# Nanobody substitutions against Leptospira ferrous iron transport protein A

Target, ferrous iron transport protein A from Leptospira (possibly a single domain): MSKEFFVLSELPKDARGEIIEMKRESISDSFITELLELGLFPGANFKVLDKIESLGKMIVLTNGTKIGLRLLDCRFISVKVLEVDHS

Starting nanobody: DVQLVESGGGLVQAGGSLRVSCAASGRTSILKIMGWFRQAPGKEREFVAAINRSSGSTYYADSVKGRFTISRDSAKNTVYLQMNSLKPEDTAVYYCAALNFPDDDDYPHEELYIYWGQGTQVTVSS

A model of the two together, with the target as the first chain:
């Protein structure tokens, strides 16, 4: 079923995945609360819409909402990759 | 999701004033910074002004400092750009844009703006 586990920062544009956990000791409680309210929680599905490495940013789509994230924070979000429509 | 709609563009004489508005609708609570970009004919789109919706902190391109003022309404779903002392070089399509990244220093980077309006034309005659 699931494949290997990754951190969100490792995923390329157009990758689809599921959130497994967030490393709370490395991310502020207020930021975690904000992510949960936006729909980025363990079990949520997402798609990487863009990855702007020169600025250290990532944009993901989850639950119909486009969310901007810092790549440095995405190192602390564990994910699994879901099978894409094509390869 | 979020939609942005600009209004208030038009024709104005050099030295005049004009106010453009941007109304945000949908899931607007996610927006951190709203701002304005502009594109003159034959030129690249450029940053004009931005405001942090929560703190009210404002940011301006050097070319408009002292002439343009960005502000927000009390509900913070509408952003205004008051343009004074207008010059012919201010002629452009003005675009409203918004981003939801956590850091304010993202404001000048066009590629980080996730949501965009359709634009409103501002023409300054000499």
């Amino acid at each position: 079923m699931s494949k290997e586990f990754f951190v969100l920062s490792e995923l390329p544009k157009d990758a689809r995945g599921e959130i497994i956990e967030m490393k709370r000791e490395s991310i502020s409680d207020s930021f975690i609360t904000e992510l949960l309210e936006l729909g980025l929680f363990p079990g949520a599905n997402f798609k990487v819409l863009d990855k702007i490495e020169s600025l250290g940013k990532m944009i993901v789509l989850t639950n119909g909402t486009k969310i901007g994230l810092r790549l440095l924070d995405c190192r602390f979000i564990s994910v699994k990759v879901l099978e894409v429509d094509h390869s | 999701d979020v939609q942005l709609v600009e209004s208030g563009g038009g024709l104005v004489q050099a030295g005049g004033s004009l106010r453009v508005s941007c109304a945000a609708s949908g899931r607007t609570s996610i927006l951190k910074i709203m701002g304005w970009f502009r594109q003159a004919p034959g030129k690249e789109r450029e940053f004009v002004a931005a405001i942090n919706r929560s703190s009210g902190s404002t940011y301006y391109a050097d070319s408009v400092k002292g002439r343009f003022t960005i502000s927000r309404d009390s509900a913070k779903n509408t952003v205004y750009l008051q343009m004074n002392s207008l010059k012919p070089e201010d002629t452009a399509v003005y675009y409203c844009a918004a981003l939801n990244f956590p850091d304010d220093d993202d404001y000048p980077h066009e590629e980080l703006y996730i949501y965009w309006g359709q634009g409103t034309q501002v023409t300054v005659s000499s």

The site comprised the target's helical residues Glu37, Leu38 and Leu55 and its strand residues Ile52, Lys57, Ile59 and Thr65 through Arg70. The nanobody approached it with CDR1 and CDR3. All structures and changes in binding were computed, not measured.

Numbering is sequential along each chain and follows no antibody scheme. Each round modified the best design so far, called the template. Substituted residues always belong to the binder, and the partners they touch to the target.

## Round 1

Ile30 to Val in CDR1 was combined with Asp103 to Phe and Leu112 to Lys in CDR3. Ile30 had rested on Leu38 and Thr65, Asp103 had formed salt bridges with Lys57 and Arg70, and Leu112 had touched Leu55 and Lys57.

Predicted affinity was far lower, and no reliable binding geometry emerged. Removing an acid and adding a base near the target's Lys57 may both have hurt.

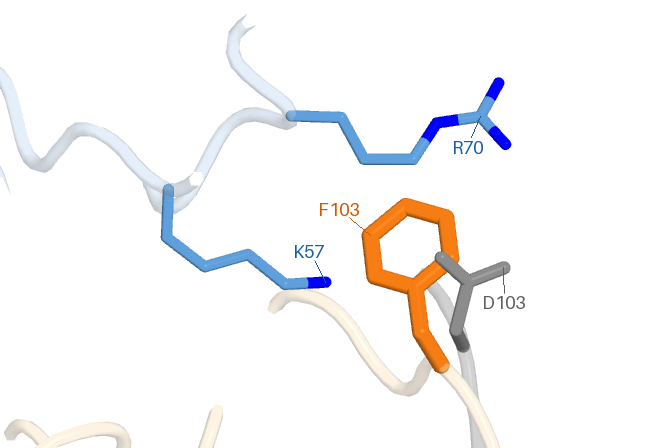
Asp103 to Phe, overlaid on the earlier pose near Lys57 and Arg70, with the old side chain gray, the new one orange and target residues blue. Here and below, any dashes link polar atoms that lie close in one sampled model; the description keeps to bonds found in a majority of the models.

## Round 2

Glu111 to Asp shortened a CDR3 side chain that lay against Leu55.

The substitution was predicted to be neutral and was not kept. Asp111 only grazed Ile52 and Ile59, suggesting that the glutamate's contact with Leu55 contributed little.

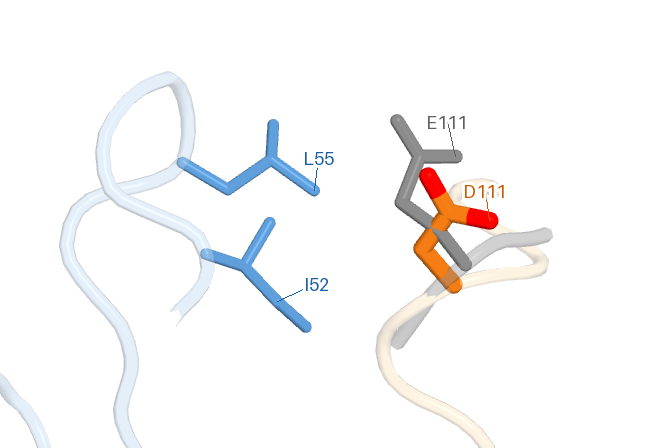
Glu111 to Asp beside the target's Ile52 and Leu55.

## Round 3

CDR3 received Asp103 to Thr, Glu111 to Asp and Ile114 to Arg. Asp103 had paired with Lys57 and Arg70, Glu111 had touched Leu55, and Ile114 had covered Ile59 and Lys66.

The set was computed to be highly unfavorable, with no dependable pose. Since Asp111 alone had been tolerated, suspicion fell on the removal of the acid at 103 and the new positive charge near the target's Lys66.

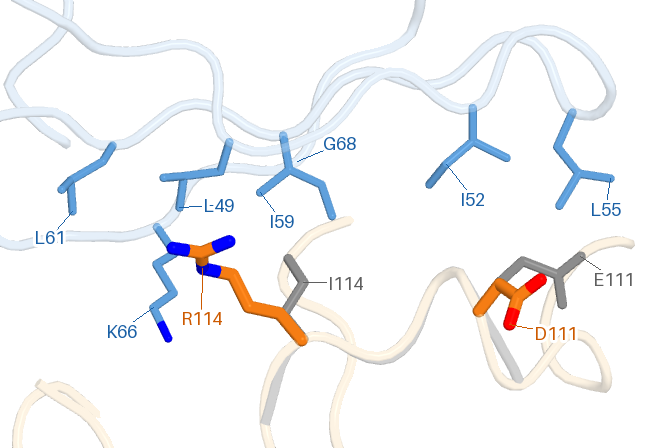
Ile114 to Arg and Glu111 to Asp, overlaid on the earlier pose near the target's Ile52, Leu55, Ile59 and Lys66.

## Round 4

Phe101 to Leu, Pro102 to Asp and Asp105 to Glu were made in CDR3. Phe101 had contacted Lys57, Ile59, Gly68 and Leu69. Pro102 had leaned on Arg70, and Asp105 had no steady partner.

Together they were predicted to be beneficial, and the variant became the template. Leu101 lay against Lys57, Gly68 and Arg70, Asp102 formed a salt bridge with Arg70, and Glu105 remained free. The binder's Glu111 gained contact with Ile52 and its Ile114 with Ile67, while Asn100 lost a hydrogen bond to the Lys66 backbone. Better charge pairing or a reseated loop could explain the gain, but no substitution was isolated.

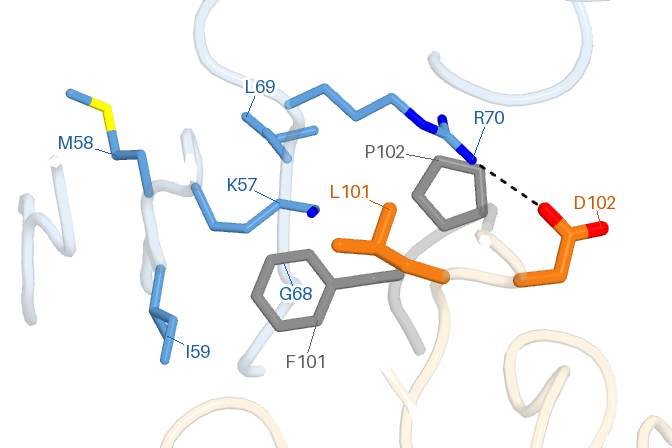
Phe101 to Leu and Pro102 to Asp near the target's Lys57, Ile59, Gly68, Leu69 and Arg70.

## Round 5

Lys32 to Tyr in CDR1 accompanied Asp106 to Trp and His109 to Ile in CDR3. Lys32 had paired with Glu34 and Asp106 with Lys57, while His109 had touched Leu55.

The combination was expected to reduce affinity sharply and was dropped. Tyr32 rested on Glu34, Trp106 merely brushed Leu55, and Ile109 kept the Leu55 contact. The binder's Asp102 also lost its bridge to Arg70. The added nonpolar bulk apparently could not replace the lost charge pairs.

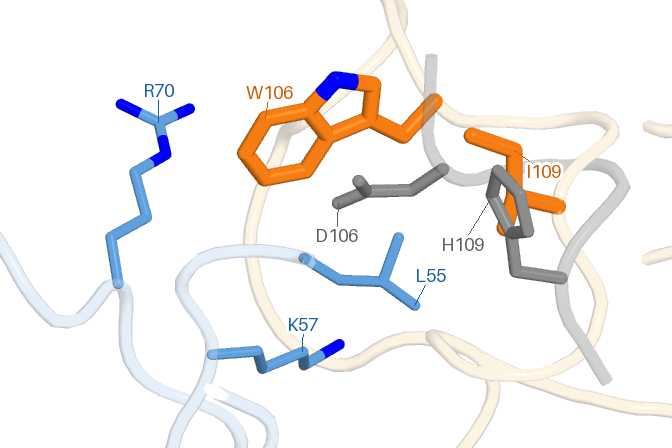
Asp106 to Trp and His109 to Ile near the target's Leu55, Lys57 and Arg70.

## Round 6

The substitutions were Arg27 to Leu in CDR1, Asp106 to Tyr and Ile114 to Glu. Arg27 had hydrogen bonded to Thr65 and the Glu37 backbone, Asp106 had paired with Lys57, and Ile114 had covered Ile59, Lys66 and Ile67.

They were predicted to be strongly deleterious, and the binder could not be placed reliably. Lost polar bonds and a carboxylate facing the target's isoleucines were both plausible causes.

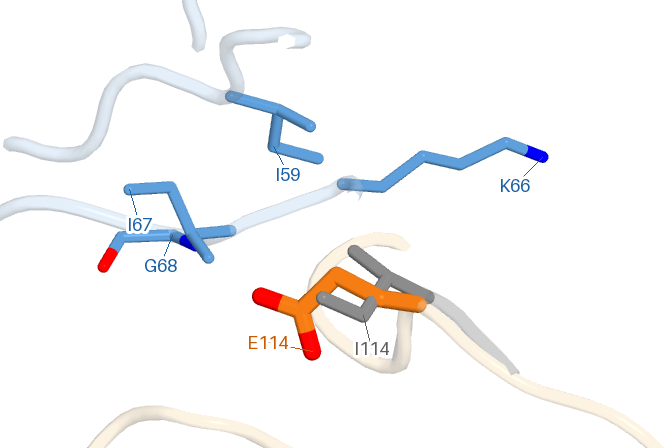
Ile114 to Glu, overlaid on the earlier pose near the target's Ile59, Lys66 and Ile67.

## Round 7

Lys32 to Ser, Leu101 to Met and Ile114 to Leu were tested together. Lys32 had paired with Glu34, Leu101 had touched Lys57, Gly68 and Arg70, and Ile114 had met Ile59, Lys66 and Ile67.

Predicted affinity was about the same, so the template stayed. Ser32 had no steady partner, Met101 exchanged Arg70 for Leu69, and Leu114 kept the isoleucine's contacts. The effects may have been individually small or may have cancelled.

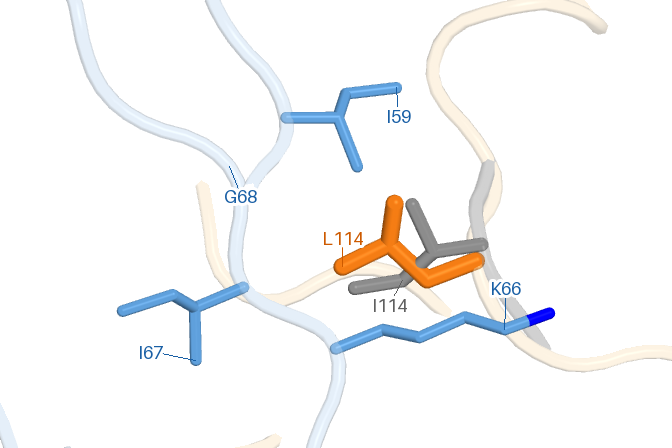
Ile114 to Leu beside the target's Ile59, Lys66, Ile67 and Gly68.

## Round 8

Asp103 to His replaced the carboxylate that bridged Lys57 and Arg70.

This single substitution was predicted to be very harmful. His103 still lay against Arg70 but formed neither salt bridge, and the binder's Leu101 and Asp102 lost their Arg70 contacts. The aspartate's charge probably helped organize this stretch of the loop.

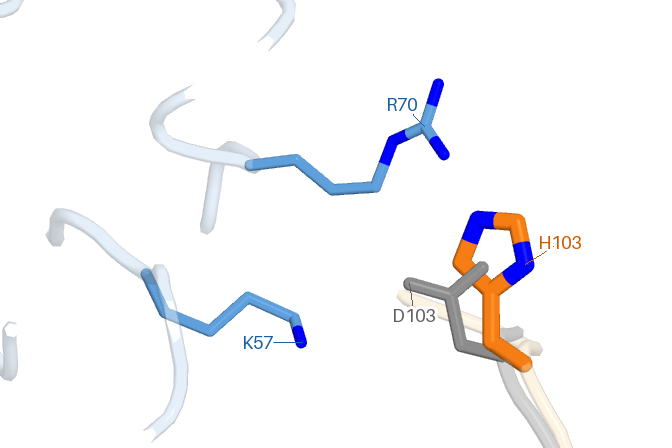
Asp103 to His beside the target's Lys57 and Arg70.

## Round 9

Asp103 to Arg reversed the charge facing Lys57 and Arg70.

Predicted affinity fell steeply. Arg103 sat against the target's Arg70, bringing like charges together, and the binder's Leu101 and Asp102 again lost that partner. Repulsion may have contributed, although the histidine result suggested that losing the acid was sufficient.

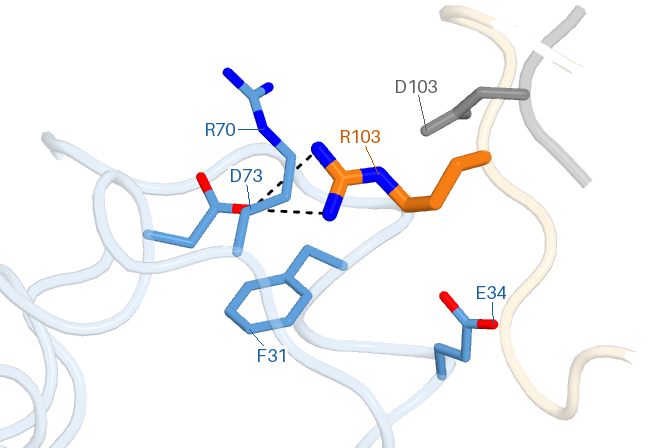
Asp103 to Arg near the target's Phe31, Glu34, Arg70 and Asp73, with the old binder overlaid on the new pose.

## Round 10

Leu101 to Asp put an acid where the leucine had contacted Lys57, Gly68 and Arg70.

It was computed to be strongly unfavorable. Asp101 formed a salt bridge with Lys57, but the binder's Asp103 lost its own bridge to that lysine. Lys32 also parted from the target's Glu34, and Asp102 from Arg70. The new acid seemed to compete for an occupied partner while giving up nonpolar packing.

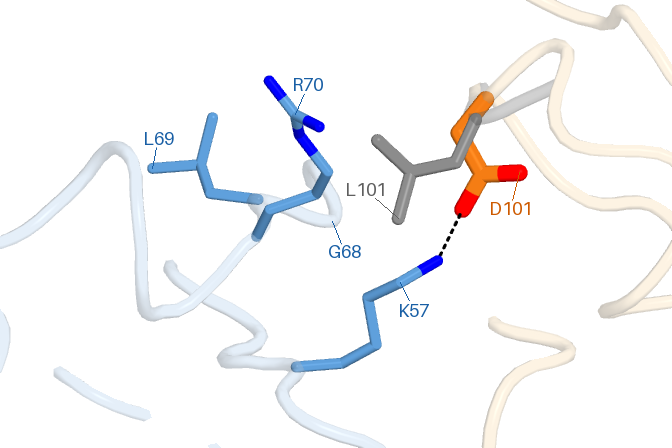
Leu101 to Asp near the target's Lys57, Gly68, Leu69 and Arg70.

## Round 11

CDR3 was altered by Asn100 to Gly, Asp102 to Glu and Leu112 to Arg. Asn100 had hydrogen bonded to the Gly68 backbone, Asp102 had paired with Arg70, and Leu112 had rested on Leu55 and Lys57.

The variant was expected to reduce affinity greatly and gave no trustworthy pose. Glycine may have loosened the loop, and arginine may have been repelled by the target's Lys57, but the effects could not be separated.

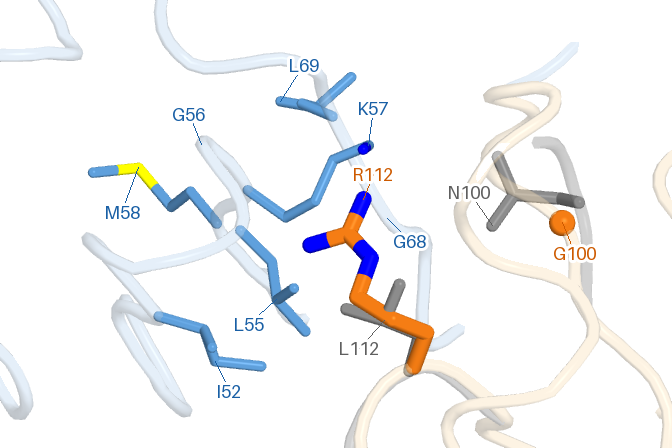
Leu112 to Arg and Asn100 to Gly, overlaid on the earlier pose near the target's Leu55, Lys57 and Gly68.

## Round 12

Ile114 to Leu was made alone, at the position covering Ile59, Lys66 and Ile67.

Predicted affinity was higher, and Leu114 entered the template. Its partners were unchanged, so the contacts did not explain the gain, though leucine's different branching may have fitted better. In round 7, the accompanying substitutions had presumably offset this benefit.

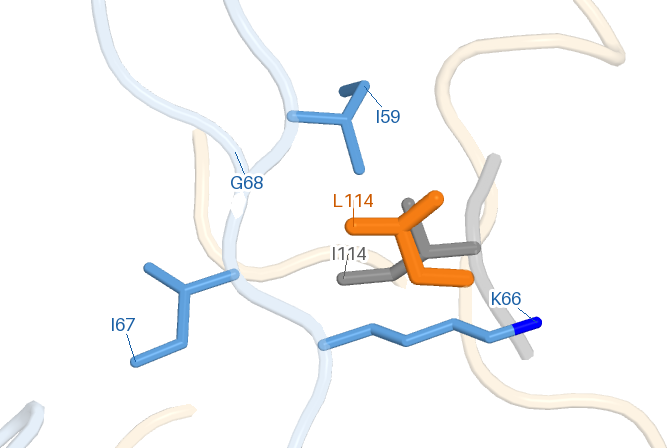
Ile114 to Leu with the target's Ile59, Lys66, Ile67 and Gly68.

## Round 13

Leu101 to Ser, Asp102 to Gln and His109 to Leu came next. In this template, Leu101 had touched Lys57 and Gly68 through Arg70, Asp102 had paired with Arg70, and His109 had met Leu55.

The trio was predicted to be highly deleterious. Ser101 hardly reached Lys57, Gln102 lay against Phe31 and Glu34 instead of Arg70, and Leu109 stayed on Leu55. The binder's Asn100 regained its bond to the Lys66 backbone, but this apparently could not make up for the lost packing and salt bridge.

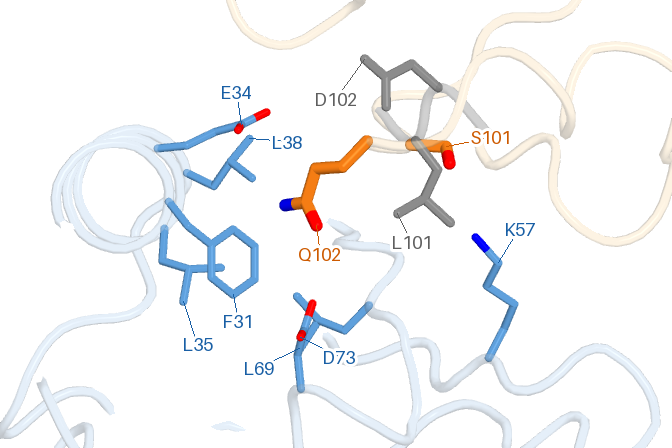
Leu101 to Ser and Asp102 to Gln near the target's Phe31, Glu34, Lys57 and Leu69.

## Round 14

Ser29 to Thr in CDR1 joined Asp102 to Tyr and Leu114 to Asp. Ser29 had no steady partner, Asp102 had paired with Arg70, and Leu114 had covered Ile59, Lys66 and Ile67.

Predicted affinity was much lower, and the binding geometry was uncertain. As in rounds 3 and 6, a charge at 114 may have suited the target's isoleucines poorly, though it was never tested alone.

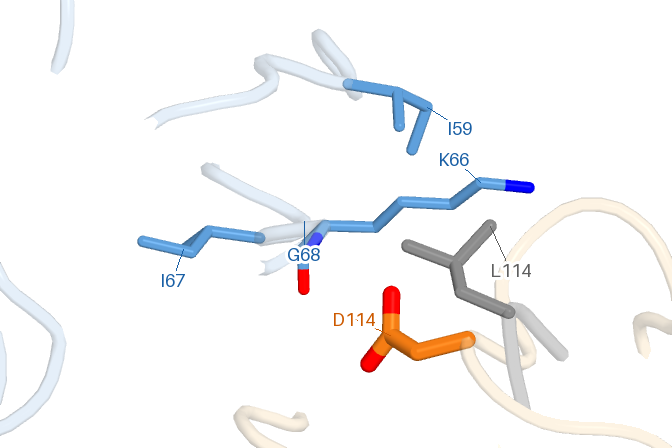
Leu114 to Asp near the target's Ile59, Lys66 and Ile67.

## Round 15

Arg27 to Leu and Asp103 to Thr were combined with Tyr115 to Phe in CDR3. Arg27 had hydrogen bonded to the Glu37 backbone and Tyr115 to the Lys66 backbone, while Asp103 had bridged Lys57 and Arg70.

The set was computed to be unfavorable. Leu27 lost steady contact, Thr103 only rested on Lys57, and Phe115 scarcely touched Lys66. The binder's Leu101 and Asp102 also lost Arg70. Rounds 8 and 9 made the missing acid a likely contributor.

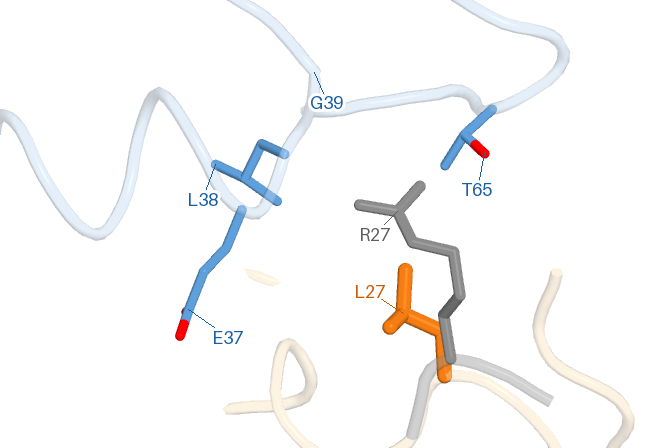
Arg27 to Leu near the target's Glu37, Leu38 and Thr65.

## Round 16

Asp102 to Tyr was tested alone, replacing an acid paired with Arg70.

The substitution was predicted to be harmful. Tyr102 found no steady partner, and the binder's Leu101 lost contact with Arg70, although Asn100 recovered its bond to the Lys66 backbone. A small acid appeared to suit this basic neighborhood better than a bulky ring.

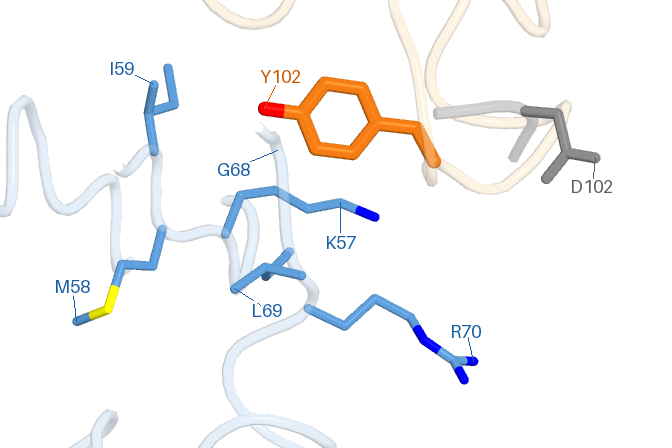
Asp102 to Tyr near the target's Lys57, Gly68, Leu69 and Arg70.

## Round 17

Tyr115 to Arg changed a residue that hydrogen bonded to the Lys66 backbone.

It was expected to enhance affinity and was carried forward. Arg115 kept that hydrogen bond. The binder's Asp103 gained packing against Arg70, while Asp102 lost its salt bridge there, suggesting that this bridge was dispensable. The contacts offered no clear reason for the gain.

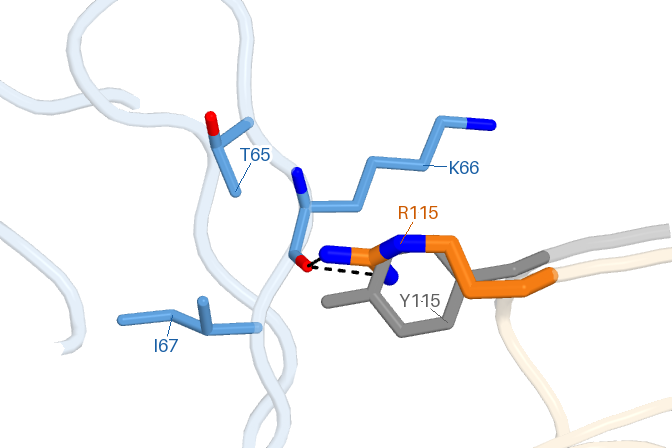
Tyr115 to Arg beside the target's Thr65, Lys66 and Ile67.

## Round 18

Arg27 to Asn and Ser29 to Asp in CDR1 were combined with Ser55 to Gly in CDR2. Arg27 had bonded to the Glu37 backbone, Ser29 had grazed Glu37, and the binder's Ser55 had no steady partner.

Predicted affinity was lower. Asn27 only brushed Glu37, and neither Asp29 nor Gly55 made steady contact, although the binder's Lys32 regained its bridge to Glu34. The lost hydrogen bond and a more negative CDR1 beside the target's Glu37 were possible causes.

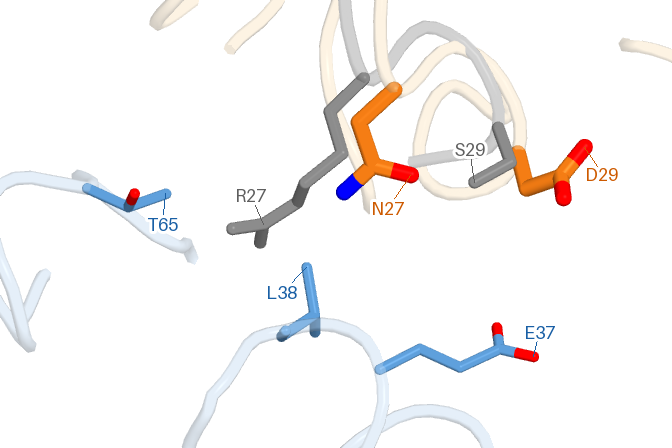
Arg27 to Asn and Ser29 to Asp near the target's Glu37, Leu38 and Thr65.

## Round 19

Leu101 to Ile altered the branching of the side chain against Lys57, Gly68, Leu69 and Arg70.

The substitution was predicted to be harmless but offered no gain, so leucine stayed. Ile101 kept the same partners, suggesting that size and nonpolar character mattered more here than exact shape.

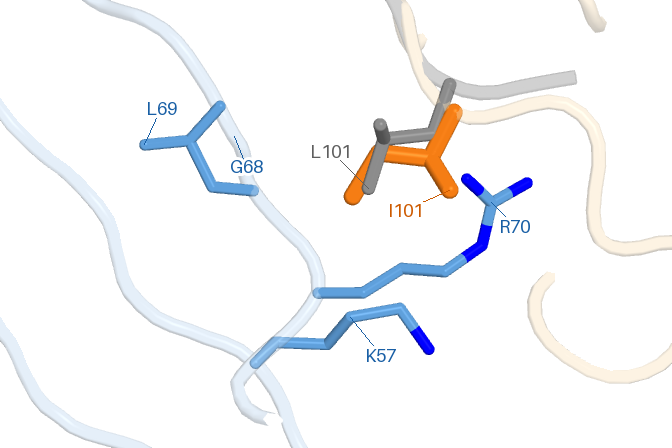
Leu101 to Ile beside the target's Lys57, Gly68, Leu69 and Arg70.

## The best design and what the target favors

The best design came from round 17: DVQLVESGGGLVQAGGSLRVSCAASGRTSILKIMGWFRQAPGKEREFVAAINRSSGSTYYADSVKGRFTISRDSAKNTVYLQMNSLKPEDTAVYYCAALNLDDDEDYPHEELYLRWGQGTQVTVSS

It carried Phe101 to Leu, Pro102 to Asp, Asp105 to Glu, Ile114 to Leu and Tyr115 to Arg. Its predicted affinity was far higher than the starting nanobody's, and its interface was modelled with confidence.

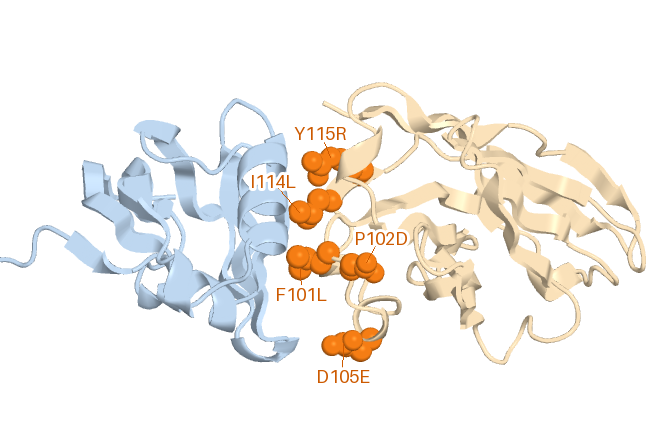
The final complex, with the target pale blue, the binder pale orange and side chains that differ from the start as orange spheres.

The predictions favored a CDR3 that combined well-placed acids with aliphatic packing. Asp103, bridging the target's Lys57 and Arg70, was the clearest requirement. Asp106 also paired with Lys57, though it was only replaced in combinations. Aspartate was preferred to tyrosine at 102, even though its salt bridge did not persist.

Leucine or isoleucine suited binder position 101, over the target's Gly68 and Leu69. Leucine was preferred at 114, against Ile59, Lys66 and Ile67, while the binder's His109, Glu111 and Leu112 covered Leu55. Hydrogen bonds from the binder's Arg27, Asn100 and Arg115 reached the target backbone at Glu37, Gly68 and Lys66, respectively, with arginine favored over tyrosine at 115.

The predictions argued most directly against removing the acid at 103 or adding one at 101. With less certainty, because the substitutions came in groups, they also disfavored charges at 114, bases at 112, aromatic rings at 106 and the loss of Arg27.